Minibinder design against Providencia carboxymuconolactone decarboxylase

The target was carboxymuconolactone decarboxylase from Providencia.

Target sequence: MNELRLAYSTLSPDAYKGLIDCKKALDKSGLTKELIELINLRVSQINGCAFCLDLHASSLRASGVSNKKIDTLAGWQVSHHFSDSERSALAWTESVVNIANSLAPDPLFNDLKHHFNDEQISDLTIAIGLMSAFNRIAIALRQ

Starting binder sequence: SLPRRLSDSELREIERALRENGFSESSIRSILAMLRGQPRSERNKHRALVAVQMMGASVEDALDERSIARVEDRIKELIAQ

All structures and binding effects described here were computed, not measured.

The first candidate swapped the binder's His46 to Arg and Val50 to Asn. Predicted binding was greatly reduced from that of the starting design, which remained the running best. Both positions lay in the binder's third helix. His46 had nestled among the target's Leu4, Ala7 and Tyr8, hydrogen bonding to Ser9 and Gln143, while Val50 had rested against the target's Phe51. No reliable complex could be modelled afterwards. Arginine may have been too long for the histidine's niche, or asparagine too polar for the aromatic ring.

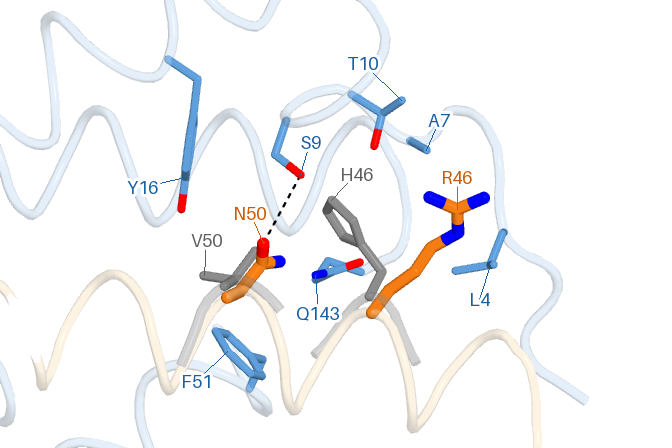
His46 to Arg and Val50 to Asn near the target's Leu4, Ser9, Phe51 and Gln143, with old side chains gray, new ones orange and target residues blue. These views use one predicted model apiece and draw its polar contacts as dashes; a bond that most other predictions lack is treated as absent in the text.

Swapping Arg43 to Asn and Gln53 to Asn, in the same helix, also reduced predicted binding sharply. Arg43 had lain along the target's Leu4 and hydrogen bonded to the backbone of Asn2 and Gln143, and Gln53 had leaned on the target's Tyr16. This candidate had no dependable placement either. Both replacements were shorter, so lost reach was a plausible cause.

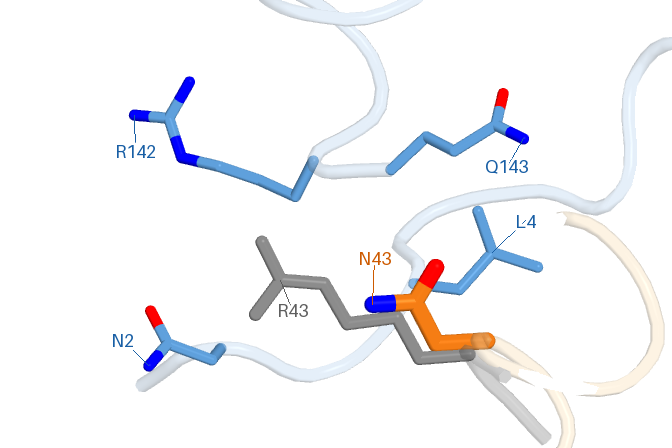
Arg43 to Asn, with the target's Asn2, Leu4, Arg142 and Gln143.

With the binder's Ser58 changed to Gly, predicted binding was essentially unchanged, and the swap was not kept. Serine and glycine alike only grazed the target's Lys23 and Asp27, suggesting that the hydroxyl had contributed little. Elsewhere, the binder's Glu60 lost its salt bridge to the target's Lys33, and its Glu65 came near the target's similarly charged Asp21.

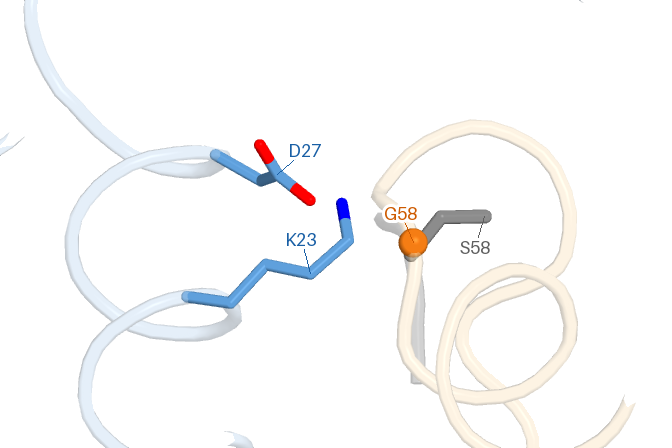
Ser58 to Gly, with the target's Lys23 and Asp27.

The next candidate changed the binder's Ser58 to Gln and Leu63 to Ala. Predicted binding improved, making it the running best. The longer glutamine brushed the target's Lys33, Glu37 and Ser59 as well as Lys23 and Asp27, and the binder's Gln53 gained contact with the target's Ile20. Position 63, in the fourth helix, had no lasting target contact in either form. A neutral amide could suit this patch of mixed charges, but its contacts were light and neither swap could be credited alone.

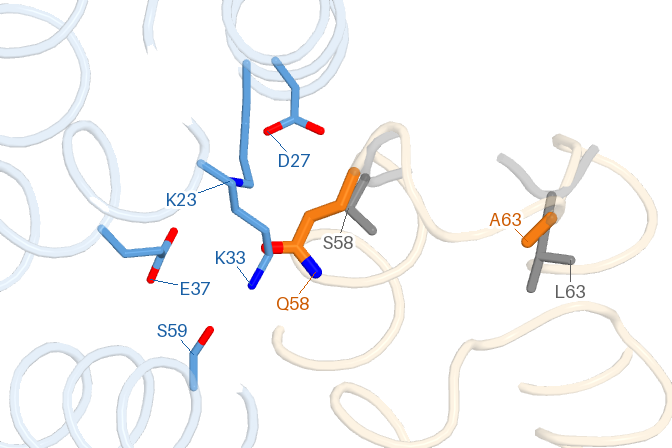
Ser58 to Gln and Leu63 to Ala, with the target's Lys23, Asp27, Lys33, Glu37 and Ser59.

Met34 to Leu and Met54 to Gln, added to that design, improved predicted binding again and were carried forward. In the second helix, Leu34 still met the target's Phe51 but touched Asp54 in place of Leu55. In the third, Gln54 stayed against the target's Lys23 and Phe134, left Leu55 and formed a hydrogen bond to Tyr16. An amide can pair with a tyrosine hydroxyl far better than methionine can, which may have helped, though Leu34 could also have contributed. The binder's Ser30 lost its hold on the target's Ser58.

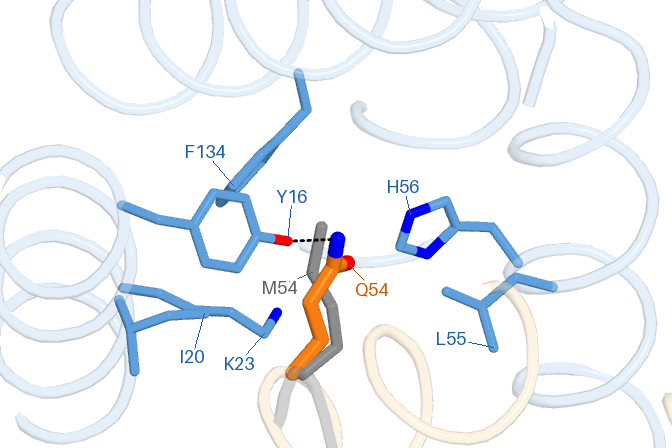
Met54 to Gln, with the target's Tyr16, Lys23, Leu55 and Phe134.

Changing Arg47 to Gln and Val50 to Ala brought a large reduction in predicted binding, and both swaps were dropped. Gln47 still lay against the target's Phe51 and Gln143 but lacked the charge for arginine's salt bridge to the target's Asp54. Ala50 reached the target's Phe51 but no longer Tyr8. Either the missing charge or the thinner hydrophobic cover could have been responsible, and new contacts nearby did not compensate.

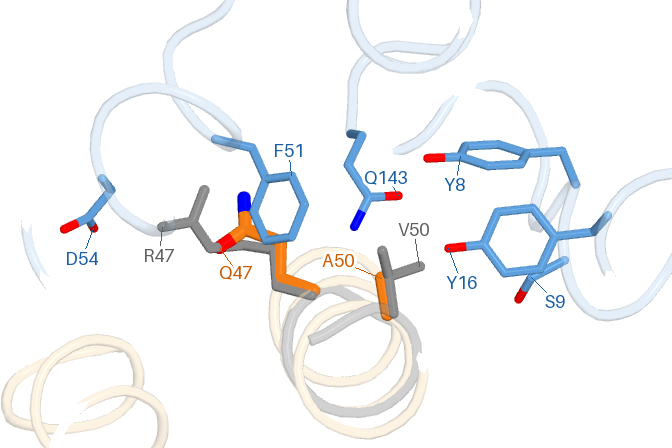
Val50 to Ala and Arg47 to Gln, with the target's Tyr8, Phe51, Asp54 and Gln143.

The lone swap of Asp64 to Asn improved predicted binding and joined the running best. Neither side chain at this fourth-helix position made sustained contact with the target. The changes appeared elsewhere: the backbone of the binder's loop residues Gly22 and Phe23 hydrogen bonded to the target's Ser58, and Gly22 also to the backbone of Ser59. The binder's Arg29, Leu34 and His46 gave up links to the target's Ala62, Asp54 and Ser9 side chain, respectively. Removing a negative charge may have let the binder settle differently, but the contacts did not show how.

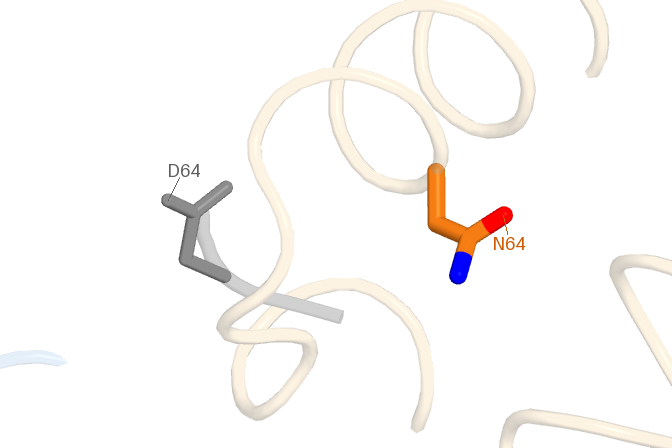
Asp64 to Asn, with the old binder laid onto the new pose and no target residue close enough to draw.

Predicted binding was heavily reduced when Val50 went to Asn and Met55 to Gln, so the running best stood. Val50 had covered the target's Tyr8 and Phe51, and Met55 the target's Leu55. With amides in both places, the binder could not be positioned with any certainty. Polar groups probably paid for shedding water on this greasy surface without finding partners. Asn50 had now appeared in two such candidates, though never alone.

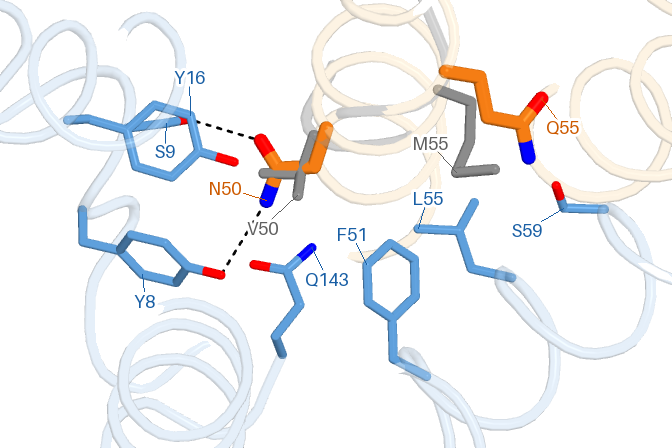
Val50 to Asn and Met55 to Gln, with the target's Tyr8, Phe51 and Leu55.

A candidate carrying Arg43 to Ala and Gln54 to His showed much reduced predicted binding and was set aside. Ala43 only skimmed the target's Leu4, where arginine had made firm contact. His54 kept the hydrogen bond to the target's Tyr16 and the contact with Phe134, adding Ile20, Lys23 and Leu55. However, the binder moved, and its Gly22 and Phe23 loop lost its bonds to the target. The rigid ring may have crowded the site, or the shortened position 43 may have loosened the helix.

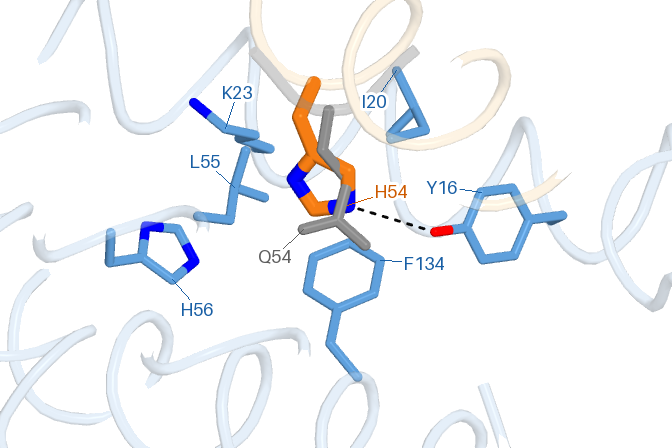
Gln54 to His, with the target's Tyr16, Ile20, Lys23, Leu55 and Phe134.

Ala51 to Pro, by itself, reduced predicted binding severely and was not retained. The alanine had only lightly touched the target's Phe51 and Leu55, yet the variant yielded no trustworthy complex. Proline cannot donate the backbone hydrogen bond a helix needs, so it probably distorted the third helix amid the binder's main contact residues.

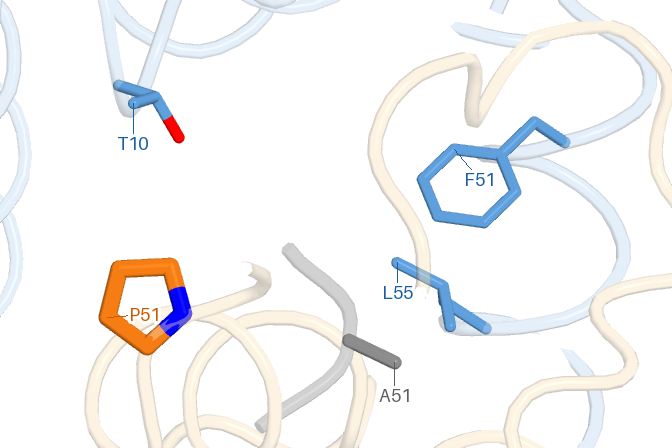
Ala51 to Pro, laid onto the earlier design's pose, with the target's Thr10, Phe51 and Leu55.

Another candidate swapped the binder's His46 to Ser and returned its Gln58 to Ser. Predicted binding was strongly reduced, leaving the running best as it was. Ser46 kept the target's Leu4 and a hydrogen bond to Gln143 but lost Ala7, Tyr8 and Ser9. Gln58 had by now been hydrogen bonding to the target's Lys23 and Ser59, and through its backbone to Lys33, whereas serine merely sat against Asp27. The binder slid and its loop bonds disappeared. Serine seemed too small to span either site, though the two effects could not be separated.

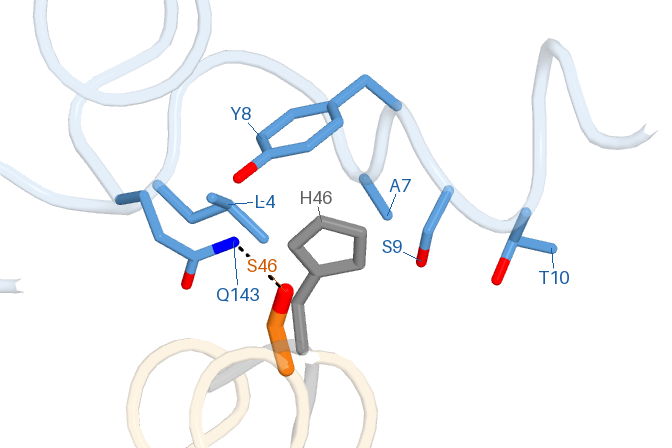
His46 to Ser, with the target's Leu4, Ala7, Tyr8, Ser9 and Gln143.

Leu49 to Ala together with Gln53 to Glu left predicted binding far reduced, and neither was adopted. Leu49 had only brushed the target's Ser9 and Thr10, and alanine fell out of reach. Glu53 kept the target's Tyr16 but lost glutamine's contact with Ile20 and hydrogen bond to Ser9. The binder's loop bonds were lost too. Glutamate has nearly the same shape as glutamine, so its charge or its inability to donate a hydrogen bond may have mattered.

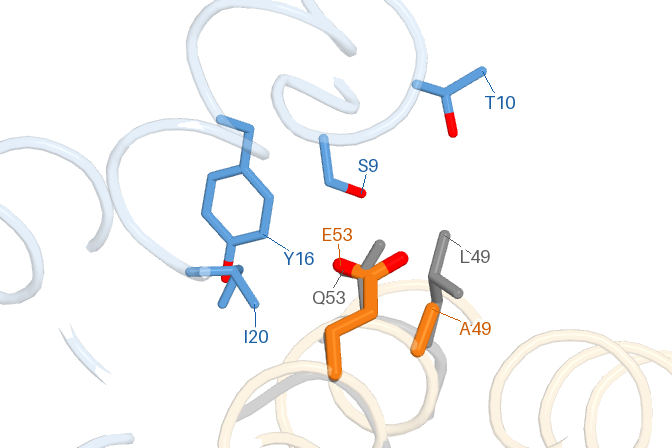
Gln53 to Glu and Leu49 to Ala, with the target's Ser9, Thr10, Tyr16 and Ile20.

A steep reduction in predicted binding followed the swaps of Arg47 to Met and Ala57 to Gly, which were discarded. Met47 preserved contact with the target's Phe51 but lost arginine's packing and hydrogen bonds with Gln143, the target's terminal residue. Ala57 had fitted against the target's Lys23 and Lys24, while glycine just grazed Lys24 and Asp27. The binder's loop bonds again went. Methionine apparently replaced only the greasy part of arginine, and glycine may also have weakened the helix.

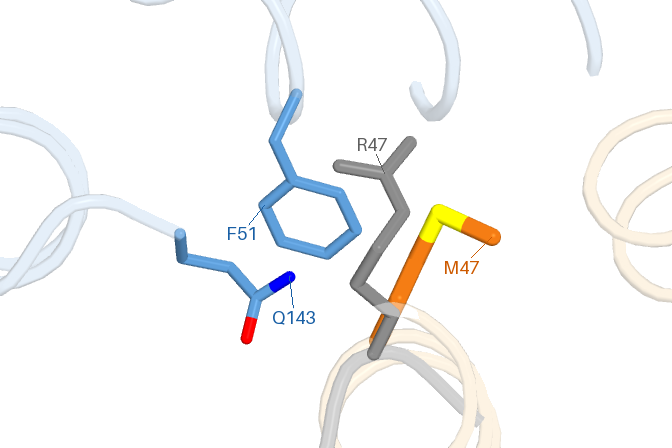
Arg47 to Met, with the target's Phe51 and Gln143.

With Gln54 changed to Ile and Ala57 to Leu, predicted binding was greatly reduced and the running best held. Ile54 lost the target's Tyr16 and Phe134, instead lying against Leu55 and Lys23 and bonding to that lysine through its backbone. Leu57, although larger than alanine, kept no regular target contact. The binder changed position and shed its loop bonds, suggesting that a branched side chain fitted poorly at one or both sites.

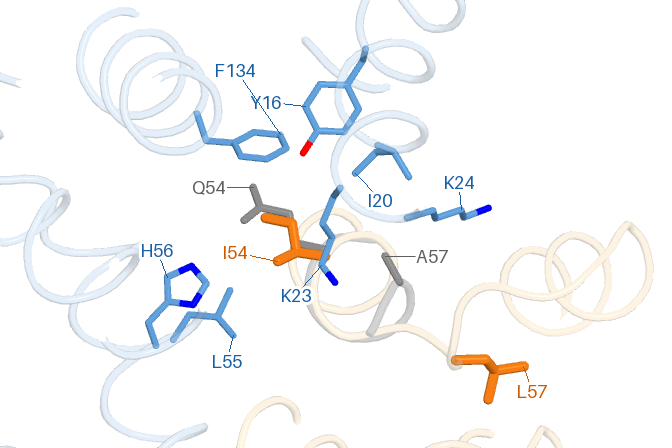
Gln54 to Ile and Ala57 to Leu, with the target's Tyr16, Lys23, Lys24, Leu55 and Phe134.

Gln53 to Asn and Ile79 to Val together reduced predicted binding by a wide margin and were not kept. Asn53 still touched the target's Tyr16 and Ile20 but, being a carbon shorter, no longer hydrogen bonded to Ser9. The binder was displaced and its loop bonds broke. Position 79, in the fourth helix, stayed clear of the target, which made position 53 the likelier cause, although an effect on the binder's fold remained possible.

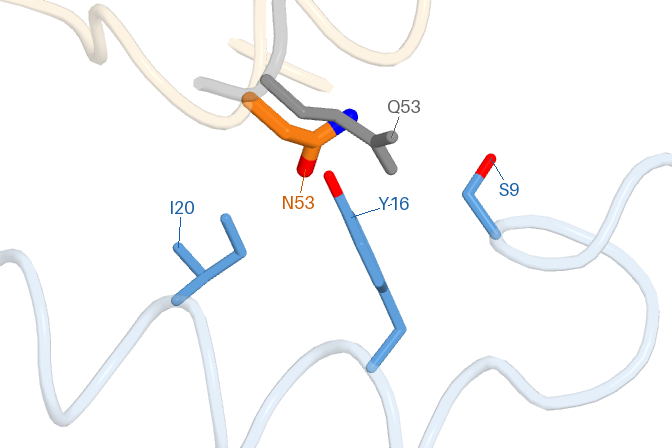
Gln53 to Asn, with the target's Ser9, Tyr16 and Ile20.

For Arg43 to Ser combined with Leu49 to His, predicted binding was again much reduced, and the running best was retained. His49 gained a hydrogen bond to the target's Ser9, but Ser43 scarcely reached the target's Leu4 and the binder's loop bonds vanished. Like the asparagine and alanine candidates before it, this one suggested that position 43 needed length, though each had carried a second swap.

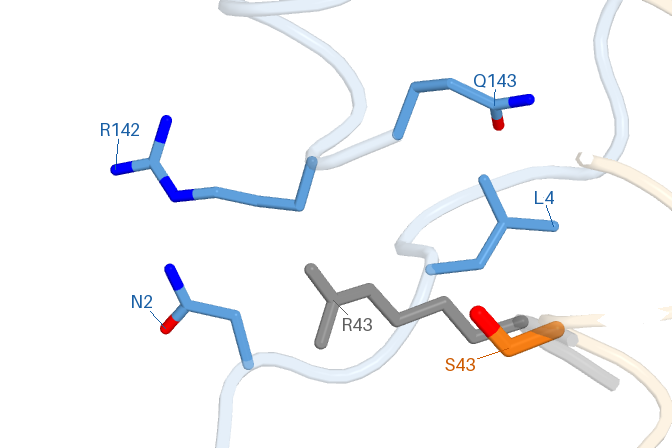
Arg43 to Ser, with the target's Asn2, Leu4, Arg142 and Gln143.

The single swap of Ser26 to Arg, in the second helix, reduced predicted binding drastically and was left behind. Serine had been in faint contact with the target's Asp54, whereas arginine lay against Ala62, and the binder's Gln58 lost its backbone bond to the target's Lys33. Added bulk or positive charge may have been unwelcome here, but these small contact changes did not explain so large an effect.

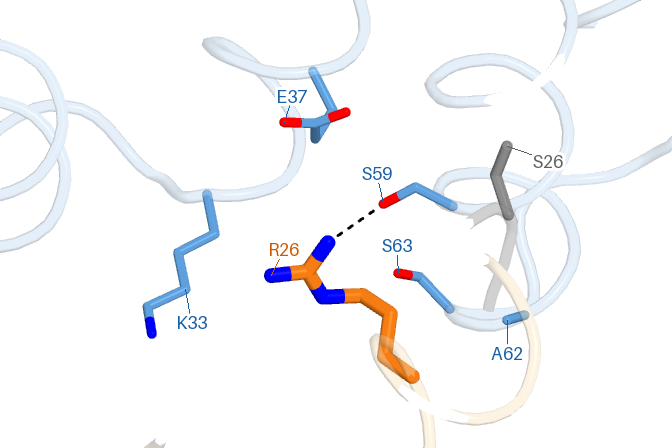
Ser26 to Arg, with the old binder laid onto the new pose and the target's Lys33, Glu37, Ser59, Ala62 and Ser63.

Swapping Arg47 to Thr and Gln58 to Arg caused a large reduction in predicted binding, so neither was carried forward. Thr47 still touched the target's Phe51 and hydrogen bonded to Gln143, but no longer packed against that glutamine. Arg58 kept a bond to the target's Ser59 and met Asp27, while the bonds to Lys23 and Lys33 were lost. The binder's loop also let go of the target's Ser58 at Gly22 and Phe23. Threonine may have been too short, or the new arginine repelled by the lysines.

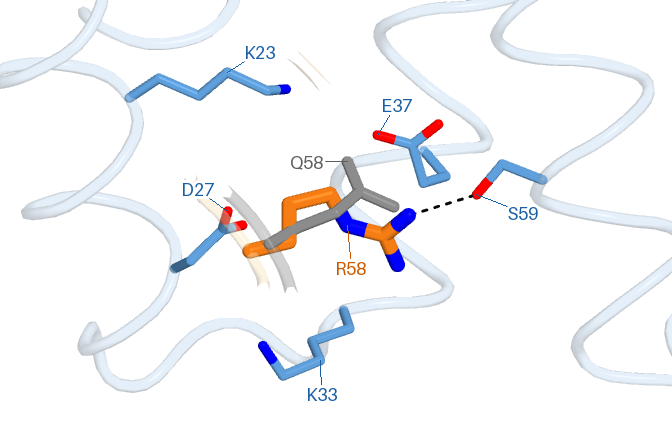
Gln58 to Arg, with the target's Lys23, Asp27, Lys33, Glu37 and Ser59.

The best design overall carried Met34 to Leu, Met54 to Gln, Ser58 to Gln, Leu63 to Ala and Asp64 to Asn. Its predicted binding was greatly improved over the start, and its interface was modelled with confidence.

Final binder sequence: SLPRRLSDSELREIERALRENGFSESSIRSILALLRGQPRSERNKHRALVAVQQMGAQVEDAANERSIARVEDRIKELIAQ

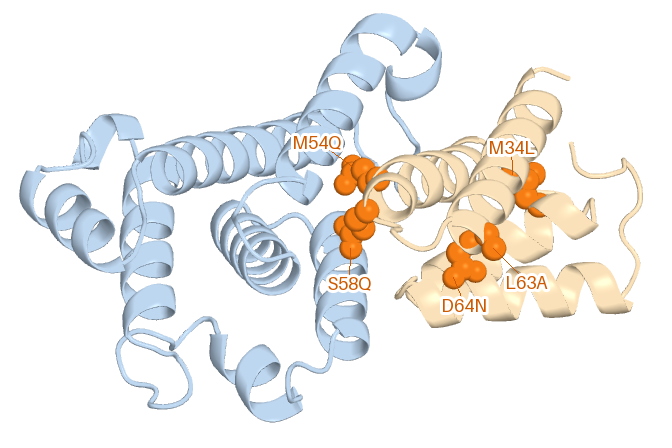
The whole final complex, with the target pale blue, the binder pale orange and side chains that differ from the start as orange spheres.

The predictions favored an unbroken third helix carrying most of the interface, although paired swaps left many individual preferences uncertain. At one end, the binder's long Arg43 covered the target's Leu4, and His46 combined ring packing with hydrogen bonds to Ser9 and Gln143. The binder's Arg47 supplied both a greasy stem for the target's Phe51 and a polar tip for Gln143. In the middle, the target's Tyr8, Phe51 and Leu55 were best served by the hydrophobic Val50 and Met55. Further along, long neutral amides were preferred: Gln53 for the target's Ser9, Tyr16 and Ile20, Gln54 for Tyr16 and Phe134, and Gln58 for Lys23 and Ser59. The binder's small Ala57 fitted against the target's Lys23 and Lys24.

Outside that helix, the predictions favored Asn over Asp at binder position 64, and a placement in which the Gly22 to Ser24 loop hydrogen bonded to the target's Asp54, Ser58 and Ser59. They disfavored proline at binder position 51 and arginine at 26. They also weighed against candidates with shorter side chains at 43, 46, 47 or 53, polar ones at 50 or 55, new charges at 53 or 58, a ring or branch at 54, or either glycine or leucine at 57.